# Lecture Notes: Reading a Two-Helix Interface on a Cysteine Desulfurase

The target is a cysteine desulfurase from *Weissella*, and the chain shown may be only one domain of it. Enzymes of this family take sulfur from cysteine and pass it on for uses such as building iron-sulfur clusters.

Target sequence: MAFEEVVTVPGDPQKYRLNVAVKRYALLDLGFVRNNAGAYVMERSLQPMKGLAKAIKLKVVVNQDLTGIKIKTVNPVGTAKVNIFNLADNSALLELYHYYLDELVTREILQLVA

The binder is a minibinder of 75 residues.

Starting binder sequence: GEEEEEEEEEEREAEEFMEFFFRETRRALRRGNVRIIRYAERFIARNEPRFLRRFRREARSVLREARRFLRRARQ

The predicted pose of the binder on its target:
Amino acid sequence: MAFEEVVTVPGDPQKYRLNVAVKRYALLDLGFVRNNAGAYVMERSLQPMKGLAKAIKLKVVVNQDLTGIKIKTVNPVGTAKVNIFNLADNSALLELYHYYLDELVTREILQLVA
Amino acid sequence: GEEEEEEEEEEREAEEFMEFFFRETRRALRRGNVRIIRYAERFIARNEPRFLRRFRREARSVLREARRFLRRARQ
């Protein structure tokens, strides 16, 4: 999956883009960790009462150059995307999904796209 | 055994989540971030019975504060 300037998560009508003012230190303060390719990766459980090994996760990746993002919701192993908007009993999961993405918007990592 | 270790790890993970969640929600309340507070209110209201016992009093306190904030924000 390629880095994109504007991303839509399957099932979510809201589009997000990387904030033009994004700063490397802000990514680190928010818990992003650099990988071997120099990209910044944040991973959060969307089902925190189940334990990390069993939980669907939100994964946000910002490339090294701060020019593109990936946002995906993945199975517990991280091998496949999950459409969280189609899951049964997903209300709490969606609340945390939006909570985390809105935190990234507030902290000027992401911007909402009309 | 392995099942007991897994259960202890899951409880530790839940504790870490709750500490983070309430810290960040209180920050949102101080800053007046309506969208984050609204999602937090809904999440607490749905899941409070499932929270670790030692966090339930804090959850109810934050829930009341979030609801008070959201009522005033609608004015």
């Amino acid at each position: 999956m390629a880095f994109e300037e504007v991303v839509t998560v399957p099932g979510d009508p809201q589009k997000y883009r990387l904030n033009v003012a994004v700063k490397r230190y802000a990514l680190l303060d928010l818990g992003f960790v650099r990988n071997n390719a120099g990209a910044y990766v944040m991973e959060r459980s969307l089902q925190p009462m189940k334990g990390l090994a069993k939980a669907i996760k939100l994964k946000v990746v910002v490339n090294q150059d701060l020019t593109g993002i990936k946002i995906k919701t993945v199975n517990p192993v991280g091998t496949a995307k999950v459409n969280i908007f189609n899951l049964a009993d997903n209300s709490a999961l969606l609340e945390l999904y939006h909570y985390y993405l809105d935190e990234l918007v507030t902290r000027e990592i992401l911007q909402l796209v009309a | 055994g392995e099942e007991e270790e897994e259960e202890e790890e899951e409880e530790r993970e839940a504790e870490e989540f709750m500490e983070f969640f309430f810290r960040e929600t209180r920050r949102a309340l101080r800053r007046g971030n309506v969208r984050i507070i609204r999602y937090a209110e809904r999440f607490i209201a749905r899941n409070e019975p499932r929270f670790l016992r030692r966090f339930r009093r804090e959850a109810r306190s934050v829930l009341r504060e979030a609801r008070r904030f959201l009522r005033r924000a609608r004015q």

The site on the target is mostly helical. One patch is P48, M49 and K50, continuing into a loop with G51, L52 and K54. A second runs from S91 through A92, E95 and L96 to H98, Y99 and Y100, then on to D102, E103, T106 and R107. R44, on a strand, lies nearby. The surface therefore mixes greasy side chains, aromatic rings and both signs of charge.

The binder meets it with two helices. In helix 1, F17, M18, F20 and F21 supply nonpolar contacts, while E6 and E10 pair with the target's K54. In helix 2, R35 pairs with the target's D102 and R46 with its E95, and Y39 and F43 lie between them.

No one has measured binding here: the structures and the effects described below are all computed by a structure prediction model. Each round is compared with the parent, meaning the best design so far.

## 1. F17->V

F17->V may render the binder far less potent at binding the target than the parent, by the model's estimate, so the parent stayed. In the parent, the binder's F17 lay against the target's P48, M49 and L96. With valine there, the model found no reliable placement for the binder. Valine is smaller and has no ring, so it probably filled this greasy patch poorly.

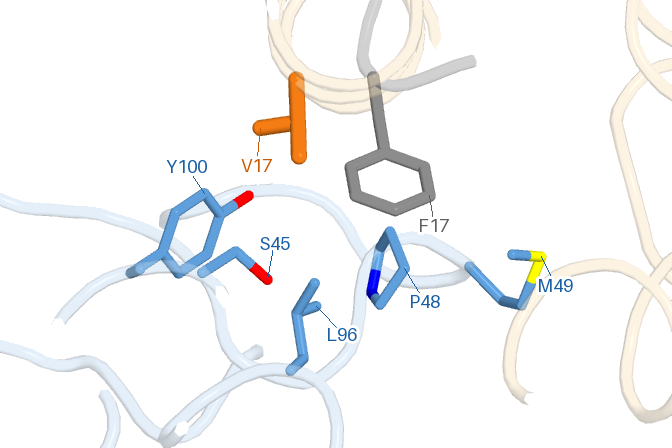
Close-up of F17->V, with the old side chain in gray, the new one in orange and the target's P48, M49 and L96 among the residues in blue. Throughout, dashed lines are the polar contacts of just the one model drawn; only those that persist from model to model count as bonds in the text.

## 2. E3->G/F20->E/E24->D/T25->V

With E3->G/F20->E/E24->D/T25->V in place, the binder was predicted to underperform the parent by a wide margin, and none of the four was kept. The binder's E3 had no steady contact to lose. F20 had rested on the target's Y100, E24 had sat near the target's E103 with the same charge, and T25 had hydrogen-bonded to the target's Y99 through both backbone and side chain. The modelled complex lost its defined pose. Putting a charge in place of the F20 ring is one plausible cause, but the round cannot separate the four mutations.

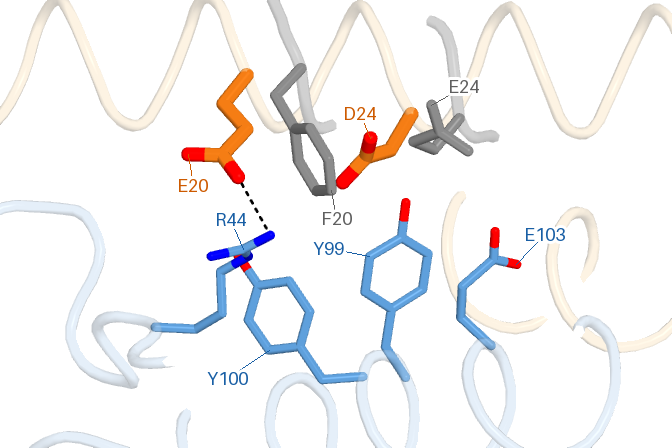
Close-up of E24->D and F20->E, with the target's R44, Y99, Y100 and E103.

## 3. F17->M

Per the model, binding after F17->M moved sharply downward relative to the parent, which was retained. The starting contacts were again those of the binder's F17 with the target's P48, M49 and L96. Methionine is nonpolar and fairly long, yet the prediction again gave no trustworthy pose. Together with the valine result, this suggests that the aromatic ring itself matters here, not just greasiness.

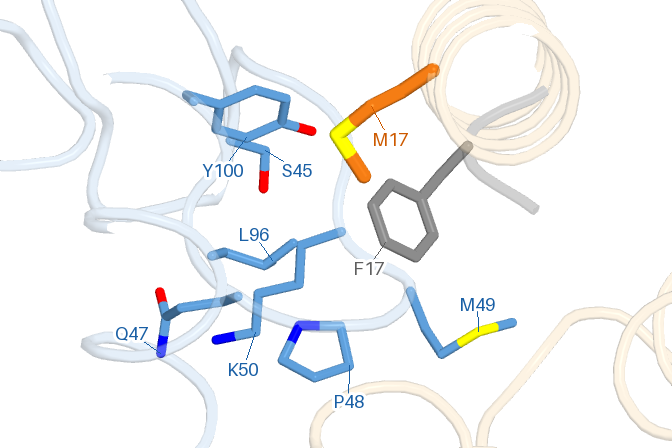
Close-up of F17->M, with the target's P48, M49 and L96 among the residues drawn.

## 4. E10->V/F17->I/F43->M/R46->Q

Comment attached to E10->V/F17->I/F43->M/R46->Q: predicted to hurt binding badly. The parent was unchanged. Before the mutations, the binder's E10 touched the target's G51 and paired with K54. F17 covered P48, M49 and L96, F43 covered A92 and L96, and R46 paired with E95 while touching S91. None of these contacts could be read with confidence afterwards. The set removed two rings and two charges at once, so the blame cannot be divided, though losing the F17 ring fits the earlier rounds.

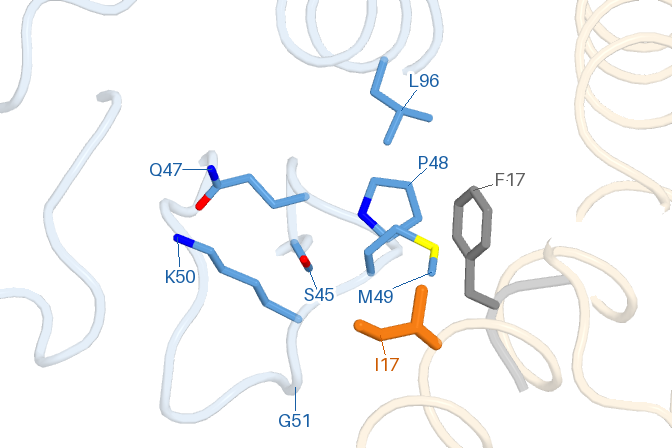
Close-up of F17->I, with the target's P48, M49, G51 and L96 among the residues drawn.

## 5. Y39->L

Y39->L may render the binder less potent at binding the target than the parent, a plain predicted drop, and tyrosine stayed. The binder's Y39 had rested against the target's H98 and Y99. Leucine kept both contacts and added E95 and D102, but elsewhere the binder's F21 lost L96 and its A40 lost Y99. A longer contact list did not mean a better design. One possible reason is that leucine has no ring to set against the target's aromatic H98 and Y99.

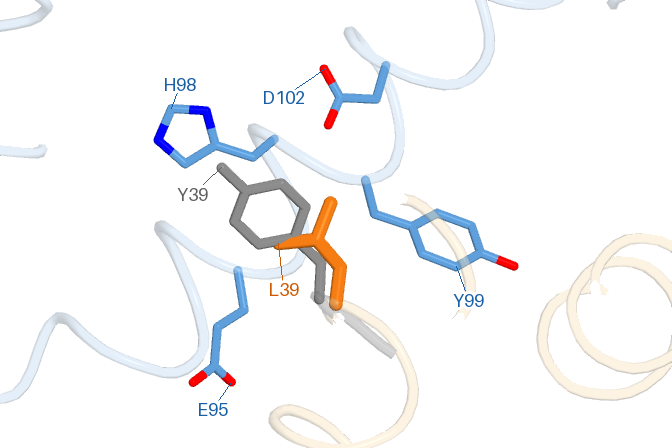
Close-up of Y39->L, with the target's E95, H98, Y99 and D102.

## 6. Y39->Q

With Y39->Q in place, the binder was predicted to underperform the parent by a large margin, so the binder kept Y39. The same contacts with the target's H98 and Y99 were at stake. This time the model could not place the binder with any confidence. Glutamine is polar and has no ring, which probably suits this aromatic pair less well than either tyrosine or leucine.

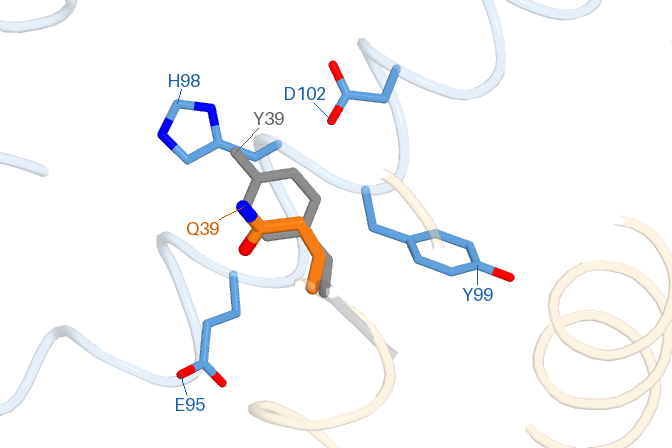
Close-up of Y39->Q, with the target's E95, H98, Y99 and D102.

## 7. T25->V

Per the model, binding after T25->V moved far downward relative to the parent, and the mutation was dropped. The binder's T25 makes two hydrogen bonds to the target's Y99, one from its backbone and one from its side chain. Valine is close to threonine in size but has no hydroxyl, so it cannot make the side-chain bond. That small loss probably matters, since the predicted pose fell apart. The same mutation was part of round 2 and may have contributed to that result.

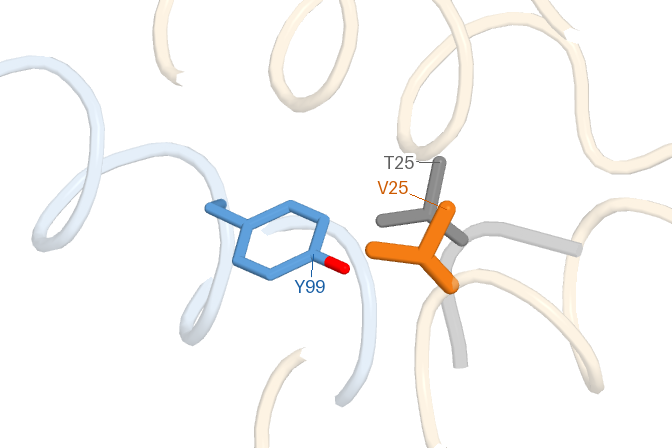
Close-up of T25->V, with the target's Y99.

## 8. M18->N/F21->L/E24->D/R46->F

Comment attached to M18->N/F21->L/E24->D/R46->F: predicted to hurt binding severely. The parent carried on. In it, the binder's M18 touched the target's M49, F21 lay on L96 and Y99, E24 sat near the like-charged E103, and R46 held a salt bridge with E95. After the change no dependable interface remained. Phenylalanine cannot replace the charge of R46, and asparagine is a polar stand-in for M18, but no single mutation can be held responsible.

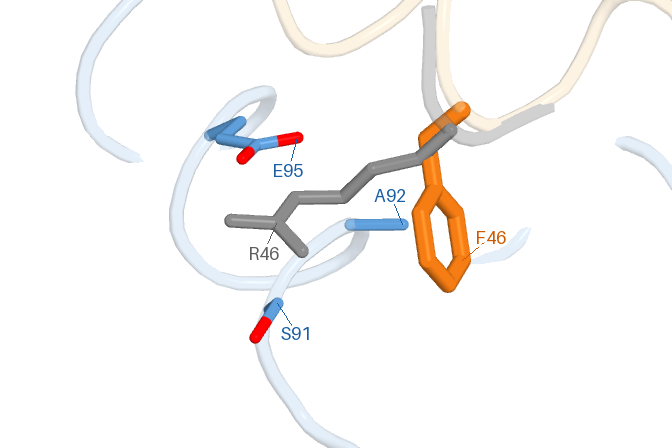
Close-up of R46->F, laid onto the earlier design's pose, with the target's S91, A92 and E95.

## 9. E24->G/R42->H/F43->M/R46->Y

E24->G/R42->H/F43->M/R46->Y may render the binder much less potent at binding the target than the parent, according to the prediction, and all four were discarded. Three of these binder residues face the target's second helical patch: R42 touched E95, F43 touched A92 and L96, and R46 touched S91 and paired with E95. The fourth, E24, was near E103. The variant had no clear pose. Losing the positive charge of R46 beside the acidic E95 may have contributed, but the round does not isolate it.

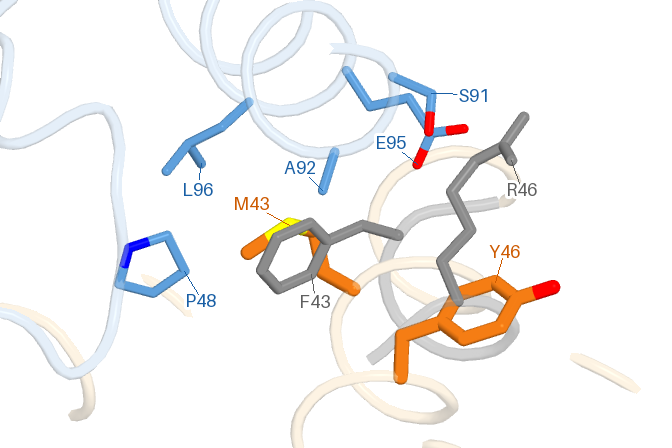
Close-up of F43->M and R46->Y, with the target's P48, S91, A92, E95 and L96.

## 10. E24->D

With E24->D in place, the binder was predicted to match the parent, so the parent was left as it was. Aspartate gained a hydrogen bond to the target's Y99 and packed against it, while the binder's F21 lost its backbone hydrogen bond to that same residue. The like charge near the target's E103 remained. The gain and the loss may simply have cancelled out.

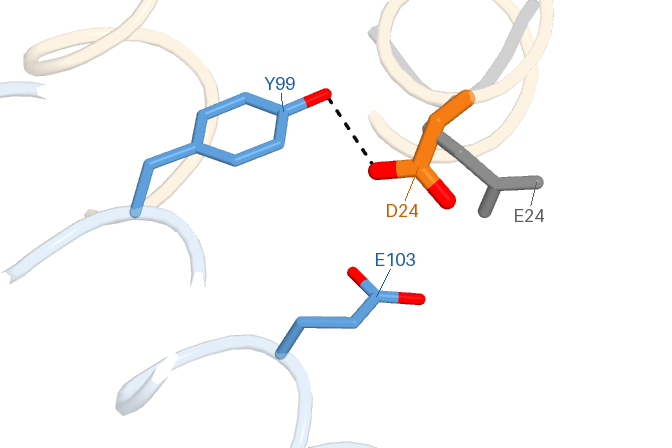
Close-up of E24->D, with the target's Y99 and E103.

## 11. F43->Y

Per the model, binding after F43->Y moved upward relative to the parent, a plain gain, and Y43 was carried forward. The binder's F43 had lain against the target's A92 and L96, with a backbone hydrogen bond to E95. Tyrosine kept the two nonpolar contacts and now packed on E95 too, though the backbone bond was no longer seen. Tyrosine keeps the ring and adds a polar hydroxyl, which may suit a spot where greasy and acidic residues meet.

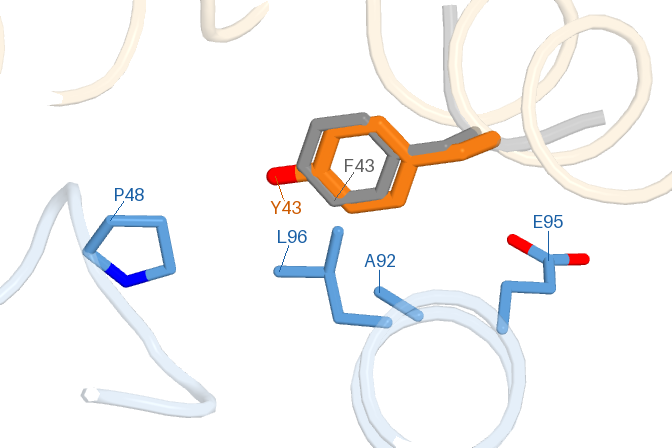
Close-up of F43->Y, with the target's P48, A92, E95 and L96.

## 12. F51->M

Comment attached to F51->M: predicted to hurt binding, by a plain margin. F51 remained in the parent. This binder residue sits in a loop and had no steady contact with the target, while the methionine only grazed the target's M49. The contacts do not explain the drop.

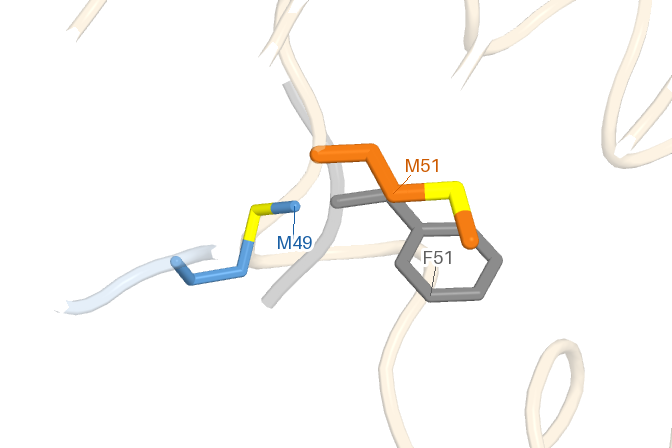
Close-up of F51->M, with the target's M49.

## 13. I36->Q

I36->Q may render the binder more potent at binding the target than the parent, a plain predicted improvement, and Q36 joined Y43 in the new parent. The binder's I36 had touched the target's Y99, D102 and E103. Glutamine kept Y99 and E103 but not D102. Nearby, the binder's R31 now packed on R107 and its N33 on T106. A polar side chain is probably more at ease than isoleucine beside acidic residues.

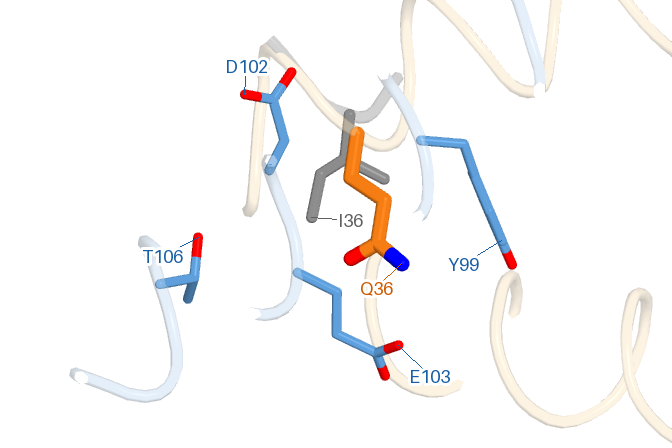
Close-up of I36->Q, with the target's Y99, D102, E103 and T106.

## 14. F17->L/Y39->M/Y43->D/R46->T

With F17->L/Y39->M/Y43->D/R46->T in place, the binder was predicted to fall far short of the parent, which was kept whole. The binder's F17 had covered the target's P48, M49 and L96, Y39 had touched E95, H98 and Y99, and Y43 had touched A92, E95 and L96. R46 had paired with E95. No confident arrangement survived. Three rings and a positive charge went together, and the new D43 put a negative charge near E95, so several causes are possible and none is isolated.

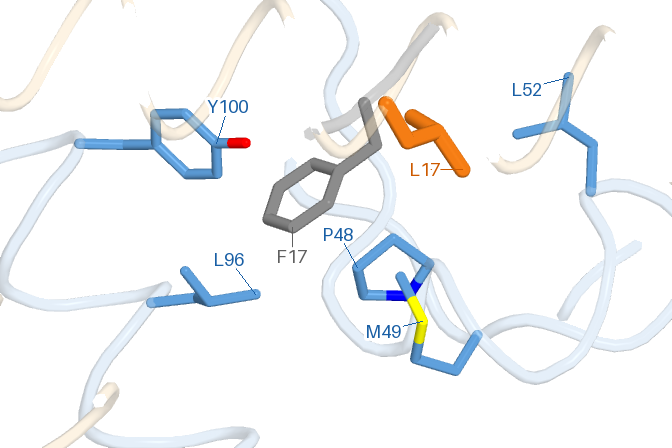
Close-up of F17->L, laid onto the earlier design's pose, with the target's P48, M49, L52, L96 and Y100.

## 15. E10->V/E19->R/E24->S/R35->M

Per the model, binding after E10->V/E19->R/E24->S/R35->M moved upward relative to the parent, again a plain gain, and all four were carried forward. V10 gave up the salt bridge with the target's K54 but packed on K50 and G51. S24 replaced a like charge near E103 with a hydrogen bond to Y99. M35 lost its salt bridge with D102 yet still packed there, and R19, like E19 before it, had no steady contact. Elsewhere, the binder's R27 formed a salt bridge with E103 and its F20 reached R44. Easing the repulsion near E103 may have helped, but the four cannot be ranked.

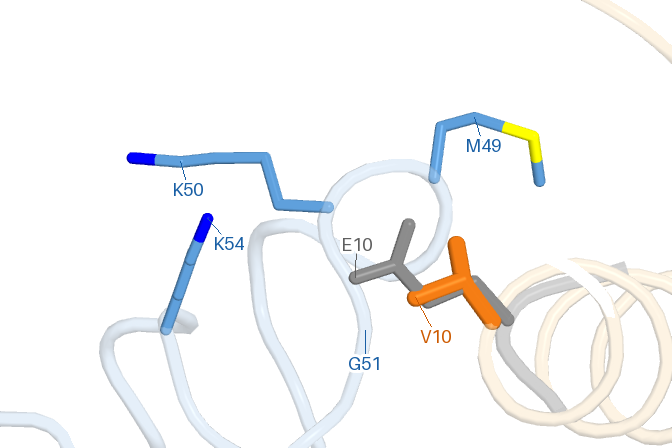
Close-up of E10->V, with the target's M49, K50, G51 and K54.

## 16. E13->F/A14->P/Q36->R/R50->Q

Comment attached to E13->F/A14->P/Q36->R/R50->Q: predicted to hurt binding greatly. The parent was retained. Here the interface could still be read. R36 even gained a salt bridge with the target's E103 and a hydrogen bond to Y99, and Q50 packed on M49. Against that, F13 lost the side-chain hydrogen bond that E13 made to the backbone of L52, and the binder's V10, F17 and M18 each lost a contact on the target's first patch. Proline is a poor fit inside a helix, so P14 may have disturbed helix 1, though the round does not prove it.

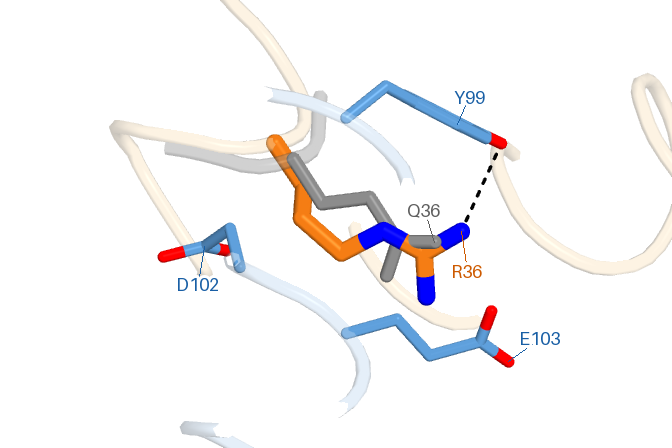
Close-up of Q36->R, with the target's Y99, D102 and E103.

## 17. M18->A

M18->A may render the binder less potent at binding the target than the parent, a plain predicted loss, so M18 stayed. The binder's M18 had packed on the target's M49, and alanine made no steady contact at all. F51 moved onto M49, but the binder's A14 lost M49, F20 lost R44 and M35 lost D102. Alanine is probably just too short to reach.

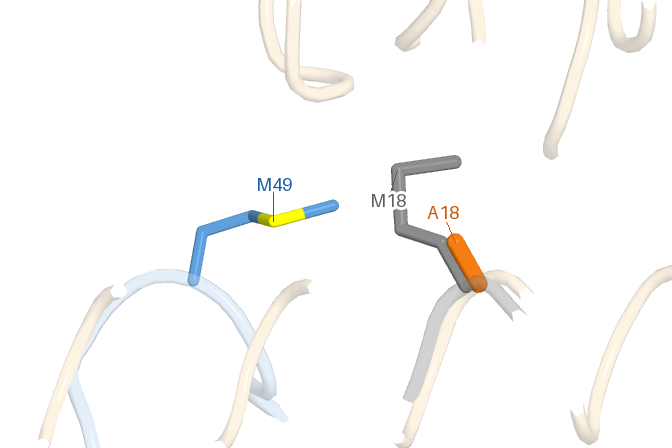
Close-up of M18->A, with the target's M49.

## 18. N33->Y

With N33->Y in place, the binder was predicted to underperform the parent heavily, and N33 was kept. This binder loop residue had hydrogen-bonded through its side chain to the backbone of the target's D102 and to T106, and had packed on T106. The tyrosine variant gave no settled pose. Its much bulkier side chain probably does not fit where the compact asparagine did.

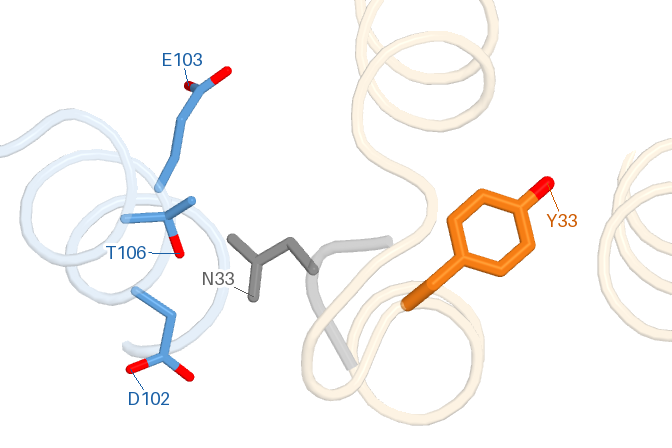
Close-up of N33->Y, laid onto the earlier design's pose, with the target's D102, E103 and T106.

## The best design and what this target wants

The best design overall was the parent from round 15. It carries F43->Y, I36->Q and E10->V/E19->R/E24->S/R35->M, and it is predicted to bind far better than the start.

Final binder sequence: GEEEEEEEEVEREAEEFMRFFFRSTRRALRRGNVMQIRYAERYIARNEPRFLRRFRREARSVLREARRFLRRARQ

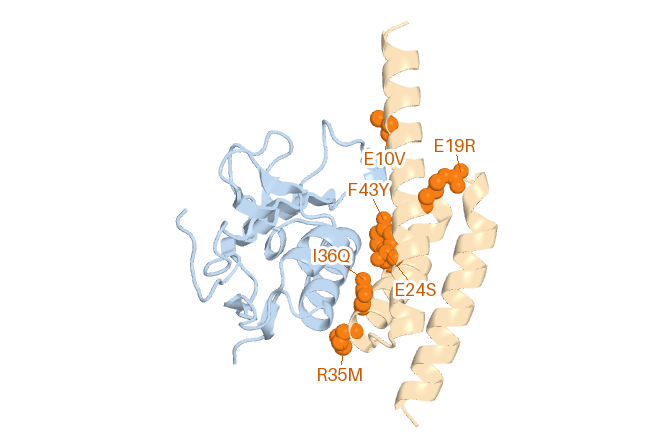
The whole final complex, with the target in pale blue, the binder in pale orange and the side chains that differ from the start as orange spheres.

On the target's first patch, the predictions favor phenylalanine at binder position 17, against P48, M49 and L96. Valine and methionine each failed there alone, and isoleucine and leucine failed in groups. Position 18 favors a side chain long enough to reach M49, as methionine does and alanine does not. Valine at position 10 is acceptable in the right company, since it appeared in both a losing and a winning set.

Around the target's Y99, the predictions favor threonine at position 25, with its hydroxyl, and tyrosine at 39, near H98. At position 24, aspartate changed nothing, and serine came in with a winning group.

Along the second patch, tyrosine at 43 is favored over phenylalanine beside A92, E95 and L96. Arginine at 46 pairs with E95, and every set that replaced it did badly, though it was never tested alone. Near E103, glutamine at 36 is favored over isoleucine, while arginine there is known only from a losing group. Asparagine at 33 is favored over bulky tyrosine beside D102 and T106.

The predictions advise against trimming the ring at 17, removing the hydroxyl at 25 or crowding the loop at 33. They also warn against judging a design by its number of contacts: rounds 5 and 16 both gained some and still came out behind.